# Designing a minibinder for the PTS system fructose-specific EIIABC component

The target is the bacterial PTS system fructose-specific EIIABC component, possibly a single domain of it.

Target sequence: MRISDVLKESCINNNLKGKTKRDVLYELAEDLKKAGLIGDIDKIVDTVLEREKLGSTGIGDGVAIPHGKLKDINSFLCAFGRSAEGVDFDAVDRKPVHIFFLLLAPYDSVSLHLKVLSRISKILRDPSFRKRILELTDSKEIYKLIIDEDTKI

Starting binder: QYDFSFDLFIKFLERFAKLAEKAAADGDDDPSEEEIYDEFDRSFNKLLKRIRRYYEKKELKEEEEEEEEEEQ

Modelled complex:
């Protein structure tokens, strides 16, 4: 399963405005709703925040990969966002987070859920990729860069 | 060399993904895929504590080096 199988171009937010963990998760879920992929933003935000209590997905170097399971979906949902100013996301390195991948998975897809998170992590570990993501201004170009980078792994 | 946090996190994800794939293939539900995901969730905090200690040690070394240079 590739990132293009879960991420739509319309779910790329090139200018997150949130200042807190809850705010940025709300913006990402809002993009999913606007794309017709979910109905209940608060349910998504609460599910992901409850998961964040187990340990922040702000894994360092300005990256977070918030994720959760939903019983009412049959396919993976993904939203991407970036914040130029950075968000206090309780990251492991105590630095602001600028790049977000939200992944929502069905309950019956455990191996695939973890494999998709691994693919996302693999493209994000490259400092050159992270720099390019932050330099681009157009969501279409950001989407193309993500999809192209995913083909190389 | 890749970043310590990403390399450790990727290995952690792939380990549990392989366990879940094997559980699905074996079909004996011991452990089930759901039990493997629950263990992934429970183990996540331990992984983060290990990564956080690495960054804390790195920060302390940087502070000690700065203090030594200022005192020189």
């Amino acid at each position: 399963m590739r990132i293009s199988d879960v991420l739509k171009e319309s779910c790329i937010n090139n200018n997150l405005k949130g200042k807190t963990k809850r705010d940025v998760l709300y913006e990402l879920a809002e993009d999913l709703k606007k794309a017709g992929l979910i109905g209940d933003i608060d349910k998504i935000v609460d599910t992901v925040l409850e998961r964040e209590k187990l340990g922040s997905t702000g894994i360092g170097d300005g990256v977070a990969i918030p994720h959760g399971k939903l019983k009412d979906i049959n396919s993976f949902l993904c939203a991407f966002g970036r914040s130029a100013e950075g968000v206090d996301f309780d990251a492991v390195d105590r630095k602001p987070v600028h790049i977000f991948f939200l992944l929502l998975a069905p309950y019956d897809s455990v191996s695939l859920h973890l494999k998709v998170l691994s693919r996302i992590s693999k493209i994000l570990r490259d400092p050159s990729f992270r720099k390019r993501i932050l330099e681009l201004t157009d969501s279409k170009e950001i989407y193309k860069l993500i999809i192209d980078e995913d083909t190389k792994i | 060399q890749y970043d310590f946090s990403f390399d450790l996190f990727i290995k952690f994800l792939e380990r549990f993904a392989k366990l879940a794939e094997k559980a699905a293939a074996d079909g004996d539900d011991d452990p089930s895929e759901e039990e493997i995901y629950d263990e992934f969730d429970r183990s996540f905090n331990k992984l983060l504590k290990r990564i956080r200690r690495y960054y804390e040690k790195k920060e302390l070394k940087e502070e000690e080096e700065e203090e030594e240079e200022e005192e020189q």

All structures and binding outcomes here are computed predictions, with no experiments behind them.

## Mutant 1

The first mutant combined the binder swaps S5L, F6I and E33D. Ser5 had grazed target Ile59 and Asp61, Phe6 had packed against both plus Val63, Leu124 and Arg125, and Glu33 had touched Val110.

The trio was predicted to diminish binding sharply. Leu5 made no stable contact, Asp33 still touched target Val110, and Ile6 retained only Arg125, suggesting that isoleucine could not fill the ring's hydrophobic site.

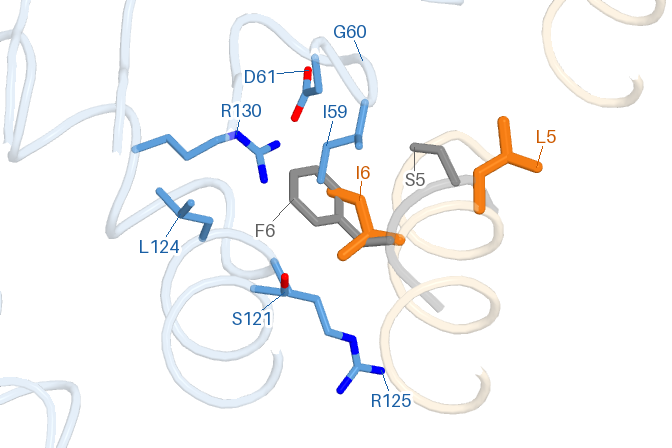
F6I and S5L near target Ile59, Leu124 and Arg125, with old side chains gray, new ones orange and target residues blue. The close-ups each come from a single predicted structure, whose polar contacts are dashed; the text counts only contacts that most of the models share.

## Mutant 2

S5L, F9L, Y37F and N45A were applied to the starting binder. Ser5 and Phe9 had lain by target Ile59, Tyr37 against Lys69, Val110 and His113, and Asn45 beside Leu54.

These swaps were predicted to boost binding, and all were carried forward as the current lead. Phe37 added target His67 and Leu114, Leu9 added Ser121, and Ala45 packed on Leu54, while Leu5 remained peripheral. Better nonpolar packing plausibly helped, though no swap was tested alone.

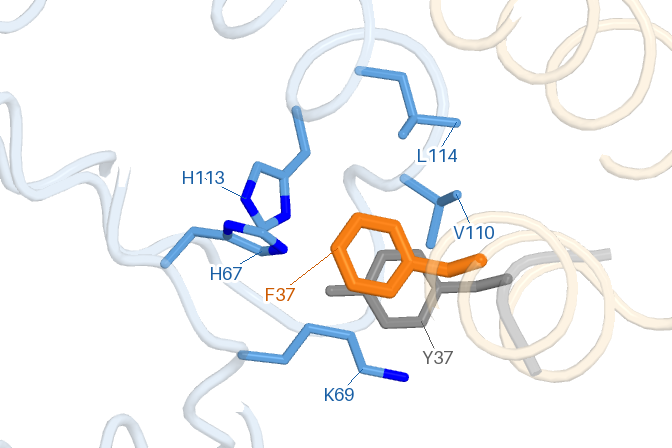
Y37F among target His67, Lys69, Val110, His113 and Leu114.

## Mutant 3

Next came L13M, E14A, F16D and F37Y. Leu13 had packed on target Leu114, Leu117 and Ser118, and Glu14 had bonded to Ser118 and Lys122. Phe16 had brushed Leu114, which Phe37 also touched.

The set was predicted to be very harmful. Ala14 lost both polar links, Met13 and Tyr37 lost target Leu114, and Asp16 placed a charge near that leucine. Each could have contributed.

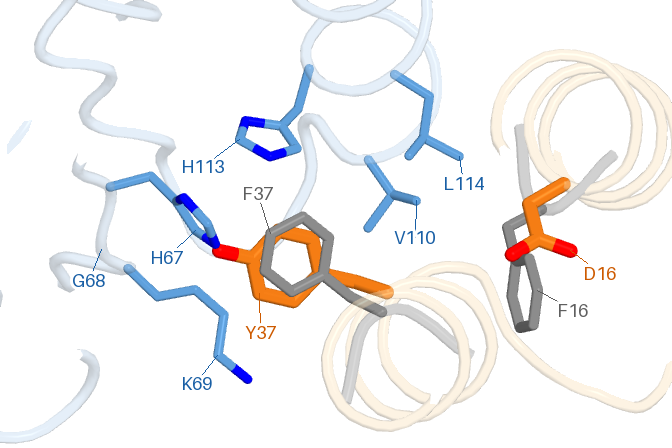
F37Y and F16D near target His67, Val110 and Leu114.

## Mutant 4

This mutant carried F6E, L13K, E21W and E33I. Phe6 and Leu13 had covered hydrophobic target patches, Glu21 had formed a salt bridge with Lys115, and Glu33 had touched Val110.

Binding was predicted to diminish drastically. No reliable binding arrangement emerged, so the new contacts were unknown. Burying charges at positions 6 and 13 would probably have been costly.

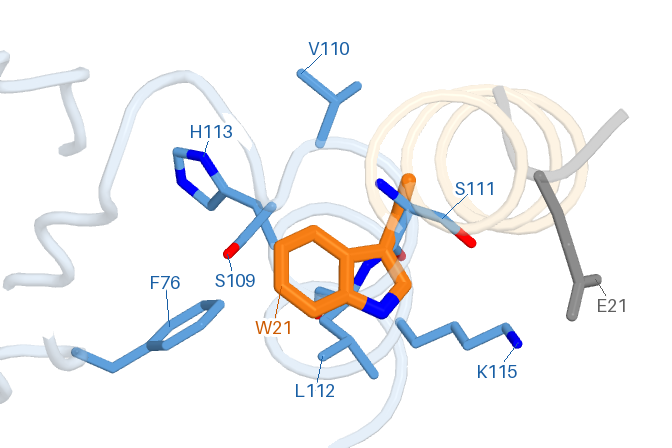
E21W near target Ser111 and Lys115, with the mutant overlaid on the earlier design's pose.

## Mutant 5

D3H, D7Y, E21S and F37Y were tried together. Asp3 had sat near the like-charged target Asp61, Asp7 and Glu21 had paired with Arg125 and Lys115, and Phe37 had reached His67 among other residues.

The combination was predicted to be harmful. His3 met target Pro127, Tyr7 had no lasting partner, Ser21 hydrogen-bonded to Lys115, and Tyr37 lost His67. Giving up two salt bridges may have outweighed relieving one repulsion.

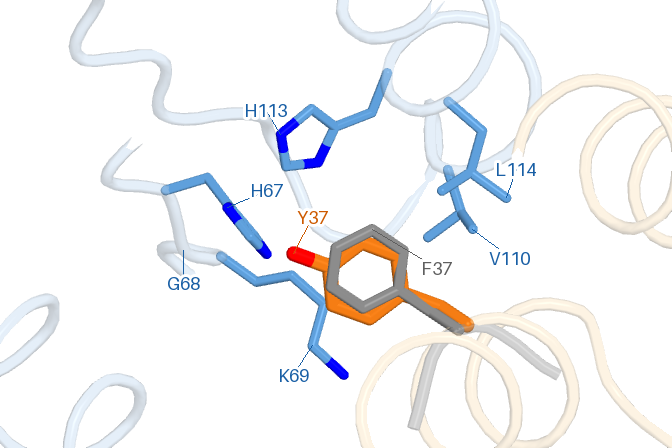
F37Y beside target His67, Lys69 and His113.

## Mutant 6

The swaps were Q1N, E33S, F37A and F44R. Gln1 had skimmed target Asp61, Glu33 had met Val110, Phe37 had spanned the patch around His113, and Phe44 had rested on Ile59.

They were predicted to diminish binding greatly. Asn1 lost contact, while Ser33 and Ala37 touched only target Val110. Arg44 hydrogen-bonded to the backbone of Gly55 and Ser56 but lay close to Arg51. Lost packing and charge repulsion were both likely costs.

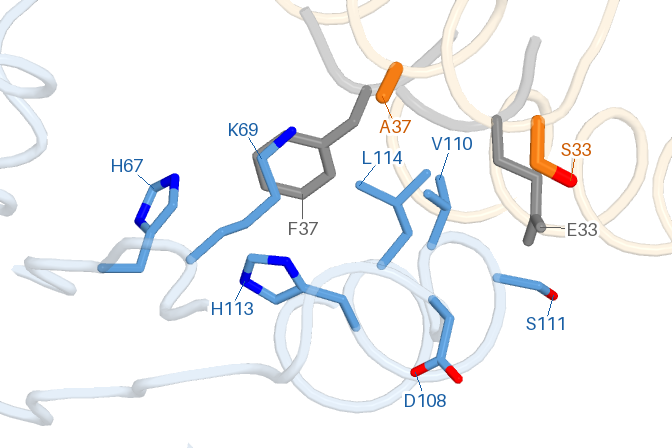
F37A and E33S near target Val110 and His113.

## Mutant 7

L5Q, L9S and E21Q introduced neutral polar side chains. Leu5 had grazed target Ile59 and Val92, Leu9 had packed on Ile59 and Ser121, and Glu21 had paired with Lys115.

The swaps were predicted to be harmless but offered no gain, so the current lead stayed. Ser9 only brushed target Ile59, while Gln5 and Gln21 hydrogen-bonded to Asp61 and Lys115, perhaps offsetting the losses.

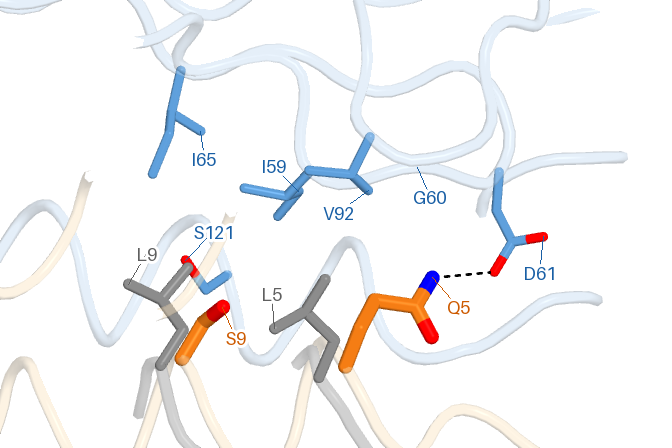
L5Q and L9S near target Ile59, Asp61 and Ser121.

## Mutant 8

I10E and L13K were combined with K49Y. Ile10 had packed on target Ser121 and Lys122, Leu13 on Leu114, Leu117 and Ser118, and Lys49 had hydrogen-bonded to the Leu54 backbone.

This mutant was predicted to diminish binding severely. The binder shifted, leaving Glu10 grazing target Ser118, Lys13 touching only Leu114, and Tyr49 without a partner. The charges probably disrupted the first helix's nonpolar face.

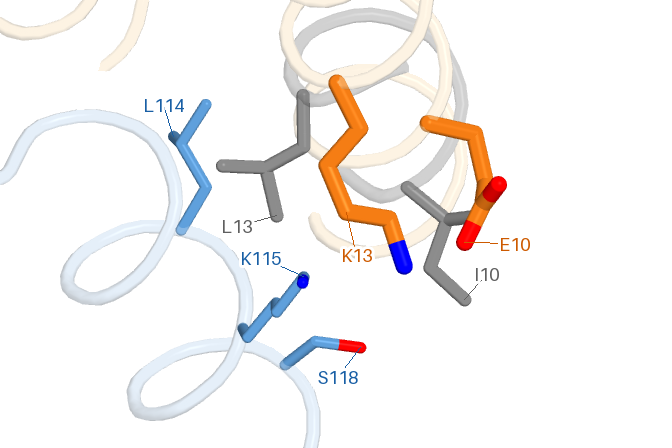
L13K and I10E near target Leu114, Lys115 and Ser118, with the old binder overlaid on the new pose.

## Mutant 9

This mutant introduced L19Y, E33D and F44E. Leu19 had made no persistent target contact, Glu33 had touched target Val110, and Phe44 had packed on Ile59.

The set was predicted to be helpful and became the current lead, retaining the swaps of mutant 2. Glu44 formed a salt bridge with target Arg51 and a hydrogen bond with His67. Asp33 moved to Asp108, and Tyr19 stayed off the interface. Charge complementarity at position 44 was the likeliest benefit, although it was not isolated.

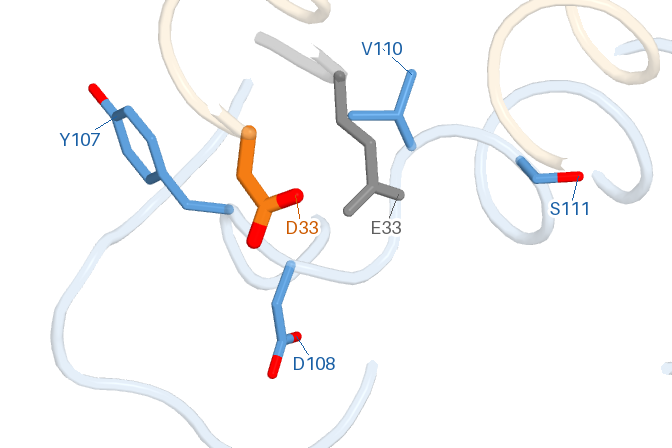
E33D beside target Tyr107, Asp108 and Val110.

## Mutant 10

E44H, L48M and E65A followed. Glu44 had engaged target Arg51 and His67, Leu48 had lightly touched Thr57, Ile59 and their neighbors, and Glu65 had lacked a target partner.

Predicted binding was essentially unchanged, and the swaps were not kept. His44 hydrogen-bonded to target Arg51 and packed on His67, Met48 settled against Thr57, Ile59 and Val92, and Ala65 remained uninvolved. A neutral polar partner for Arg51 apparently sufficed in this setting.

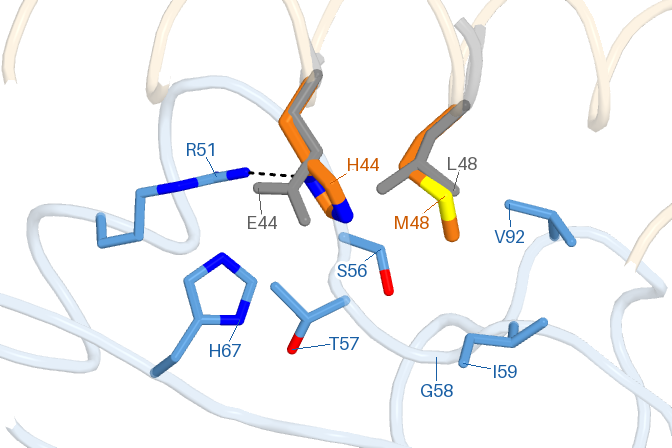
L48M and E44H near target Arg51, Thr57, Ile59 and His67.

## Mutant 11

Here the swaps were Y2F, F16L, A20S and R42E. Tyr2 and Arg42 had skimmed target Asp61 and Leu54, respectively. Phe16 had packed on Leu114, and Ala20 on Val110 and Ser111.

Together they were predicted to diminish binding. Phe2 lost contact, Leu16 and Glu42 kept the old partners, and Ser20 lost target Val110. These modest changes left the cause unclear.

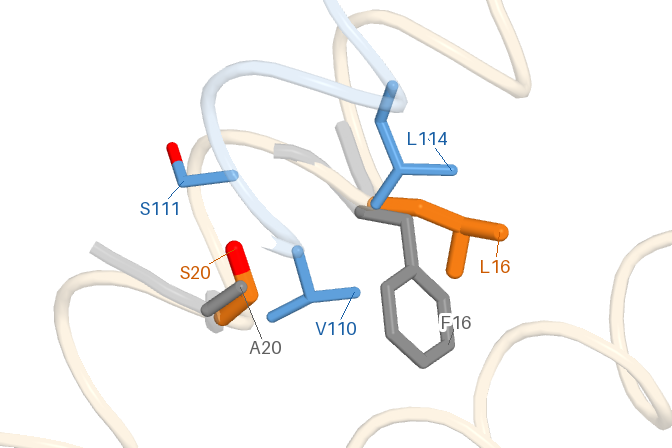
A20S and F16L against target Val110, Ser111 and Leu114.

## Mutant 12

F6I was joined by A17Q, A20V and E59R. Phe6 had filled its broad site, Ala17 and Ala20 had nestled around target Ser111, and binder Glu59 had paired with target Arg94.

The group was predicted to be harmful. Ile6 lost target Asp61, Val63 and Leu124, Val20 lost Ser111, and Arg59 made no salt bridge. Gln17 hydrogen-bonded to Ser111, but the binder's Glu21 lost Lys115. As in mutant 1, isoleucine seemed a poor substitute for the ring.

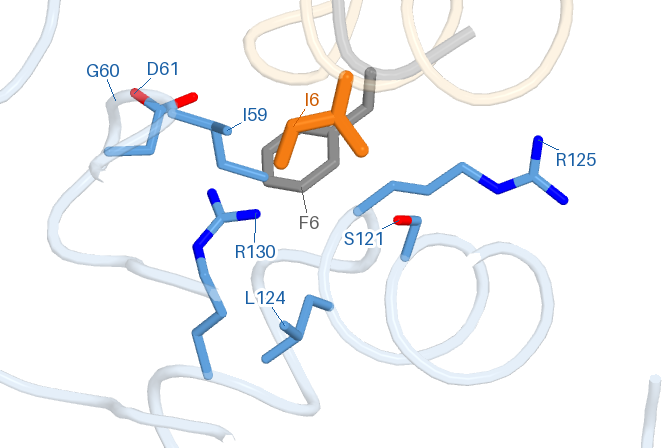
F6I among target Ile59, Ser121, Leu124 and Arg125.

## Mutant 13

This mutant carried D3E, L13M and F37M. Asp3 had touched target Arg125, Leu13 had met Leu117 and Ser118, and Phe37 now lay against Lys69, Ala105, Tyr107, Val110 and His113.

Binding was predicted to diminish. Glu3 only grazed the target, and Met13 kept both partners. Met37 lost target Ala105 and Tyr107, suggesting that a flexible chain covered this patch less well than phenylalanine.

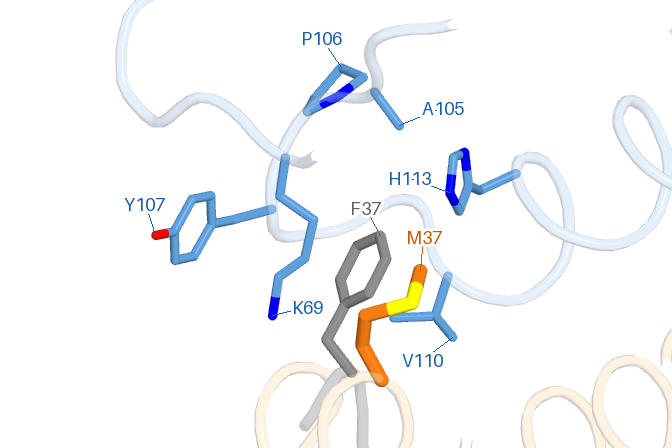
F37M near target Lys69, Ala105, Tyr107 and His113.

## Mutant 14

E44H and L48M were tried with E70P. Glu44 had bonded to target Arg51 and His67, Leu48 had sat loosely near Ile59, and Glu70 had made no regular contact.

The result was predicted to be harmless, and the current lead stood. His44 and Met48 repeated their contacts from mutant 10. Proline was probably tolerated because position 70 lay at the binder's end, off the interface.

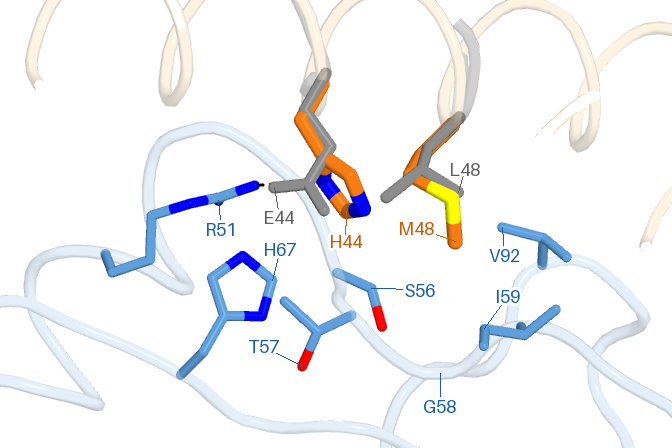
L48M and E44H beside target Arg51, His67 and Val92.

## Mutant 15

The next set was F16L, A17S, F37Y and E44P. Phe16 and Ala17 had packed on target Leu114, Phe37 had covered the His113 patch, and Glu44 had bonded to Arg51 and His67.

It was predicted to be highly harmful, and the binder could not be placed with confidence. Pro44 removed the charged side chain and may also have distorted the middle of the second helix.

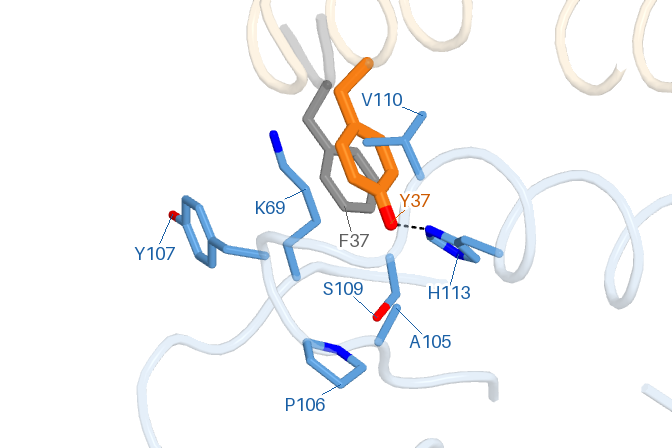
F37Y near target Lys69, Tyr107 and His113.

## Mutant 16

F37N, F40P, R42L and L48F all altered the second helix. Phe37 had covered its usual patch, Phe40 had packed on target Leu114 and Leu117, and Arg42 and Leu48 had made only glancing contacts.

These swaps were predicted to diminish binding substantially. Asn37 and Pro40 both lost hold of the target, and Leu42 stayed marginal. Phe48 packed on target Thr57, Ile59, Ile65 and His67, but apparently could not compensate for two missing rings and a helix-breaking proline.

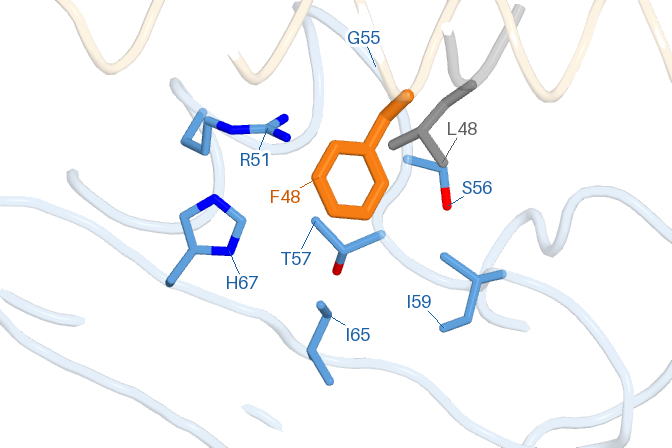
L48F among target Thr57, Ile59, Ile65 and His67.

## Mutant 17

This mutant combined I10L, A17I, L48F and R52A. Ile10 had packed on target Ser121, Lys122 and Arg125, and Leu48 had brushed Ile59. Ala17 had made a backbone hydrogen bond to Ser111, and Arg52 a salt bridge with Asp90.

The mutant was predicted to be harmful. Leu10 added target Ser118, and Phe48 packed on Thr57 and Ile59. However, Ile17 lost the bond to Ser111, Ala52 lost Asp90, and the binder's Glu14 lost Ser118 and Lys122. The extra packing probably did not repay these polar losses.

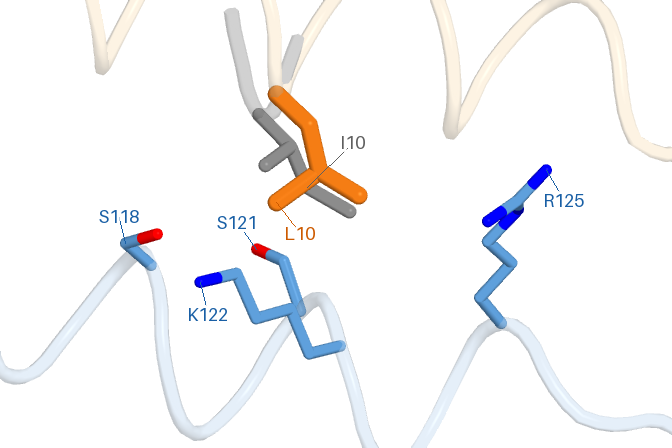
I10L beside target Ser118, Ser121, Lys122 and Arg125.

## What the predictions favor

Mutant 9 was the best design overall, with a confidently modelled interface and better predicted binding than the start. It carried S5L, F9L, L19Y, E33D, Y37F, F44E and N45A.

Final binder: QYDFLFDLLIKFLERFAKYAEKAAADGDDDPSDEEIFDEFDRSEAKLLKRIRRYYEKKELKEEEEEEEEEEQ

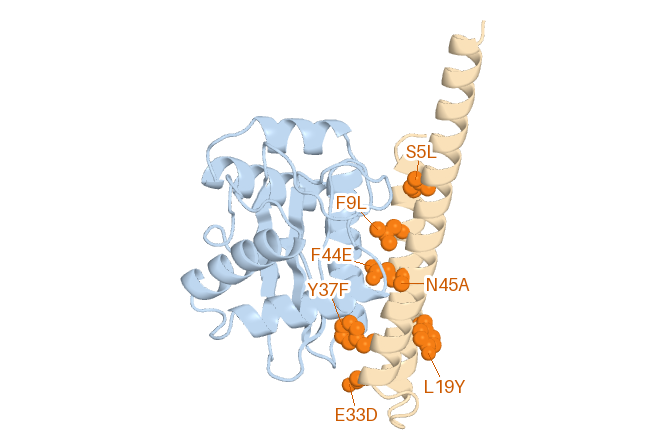
The final complex, with the target pale blue, the binder pale orange and side chains that differ from the start as orange spheres.

Because swaps always came in groups, each positional preference is an inference. The predictions favored a hydrophobic core on the binder: Phe6 against target Ile59, Val63 and Leu124, Ile10 and Leu13 along the target helix from Leu117 to Arg125, Phe40 against Leu114 and Leu117, and Phe37 beside Val110 and His113. Alanine suited binder positions 17 and 20, close to target Ser111.

Around this core, they favored acidic binder residues at 7, 14, 21, 44 and 59, facing target Arg125, Lys122, Lys115, Arg51 and Arg94, respectively, with binder Arg52 opposite target Asp90. Histidine at 44 and glutamine at 21 were tolerated alongside other swaps. The changes to avoid were charges at binder positions 6, 10 and 13, replacement of Phe6 or Phe37, arginine facing target Arg51, and proline within the contacting stretch of the second helix.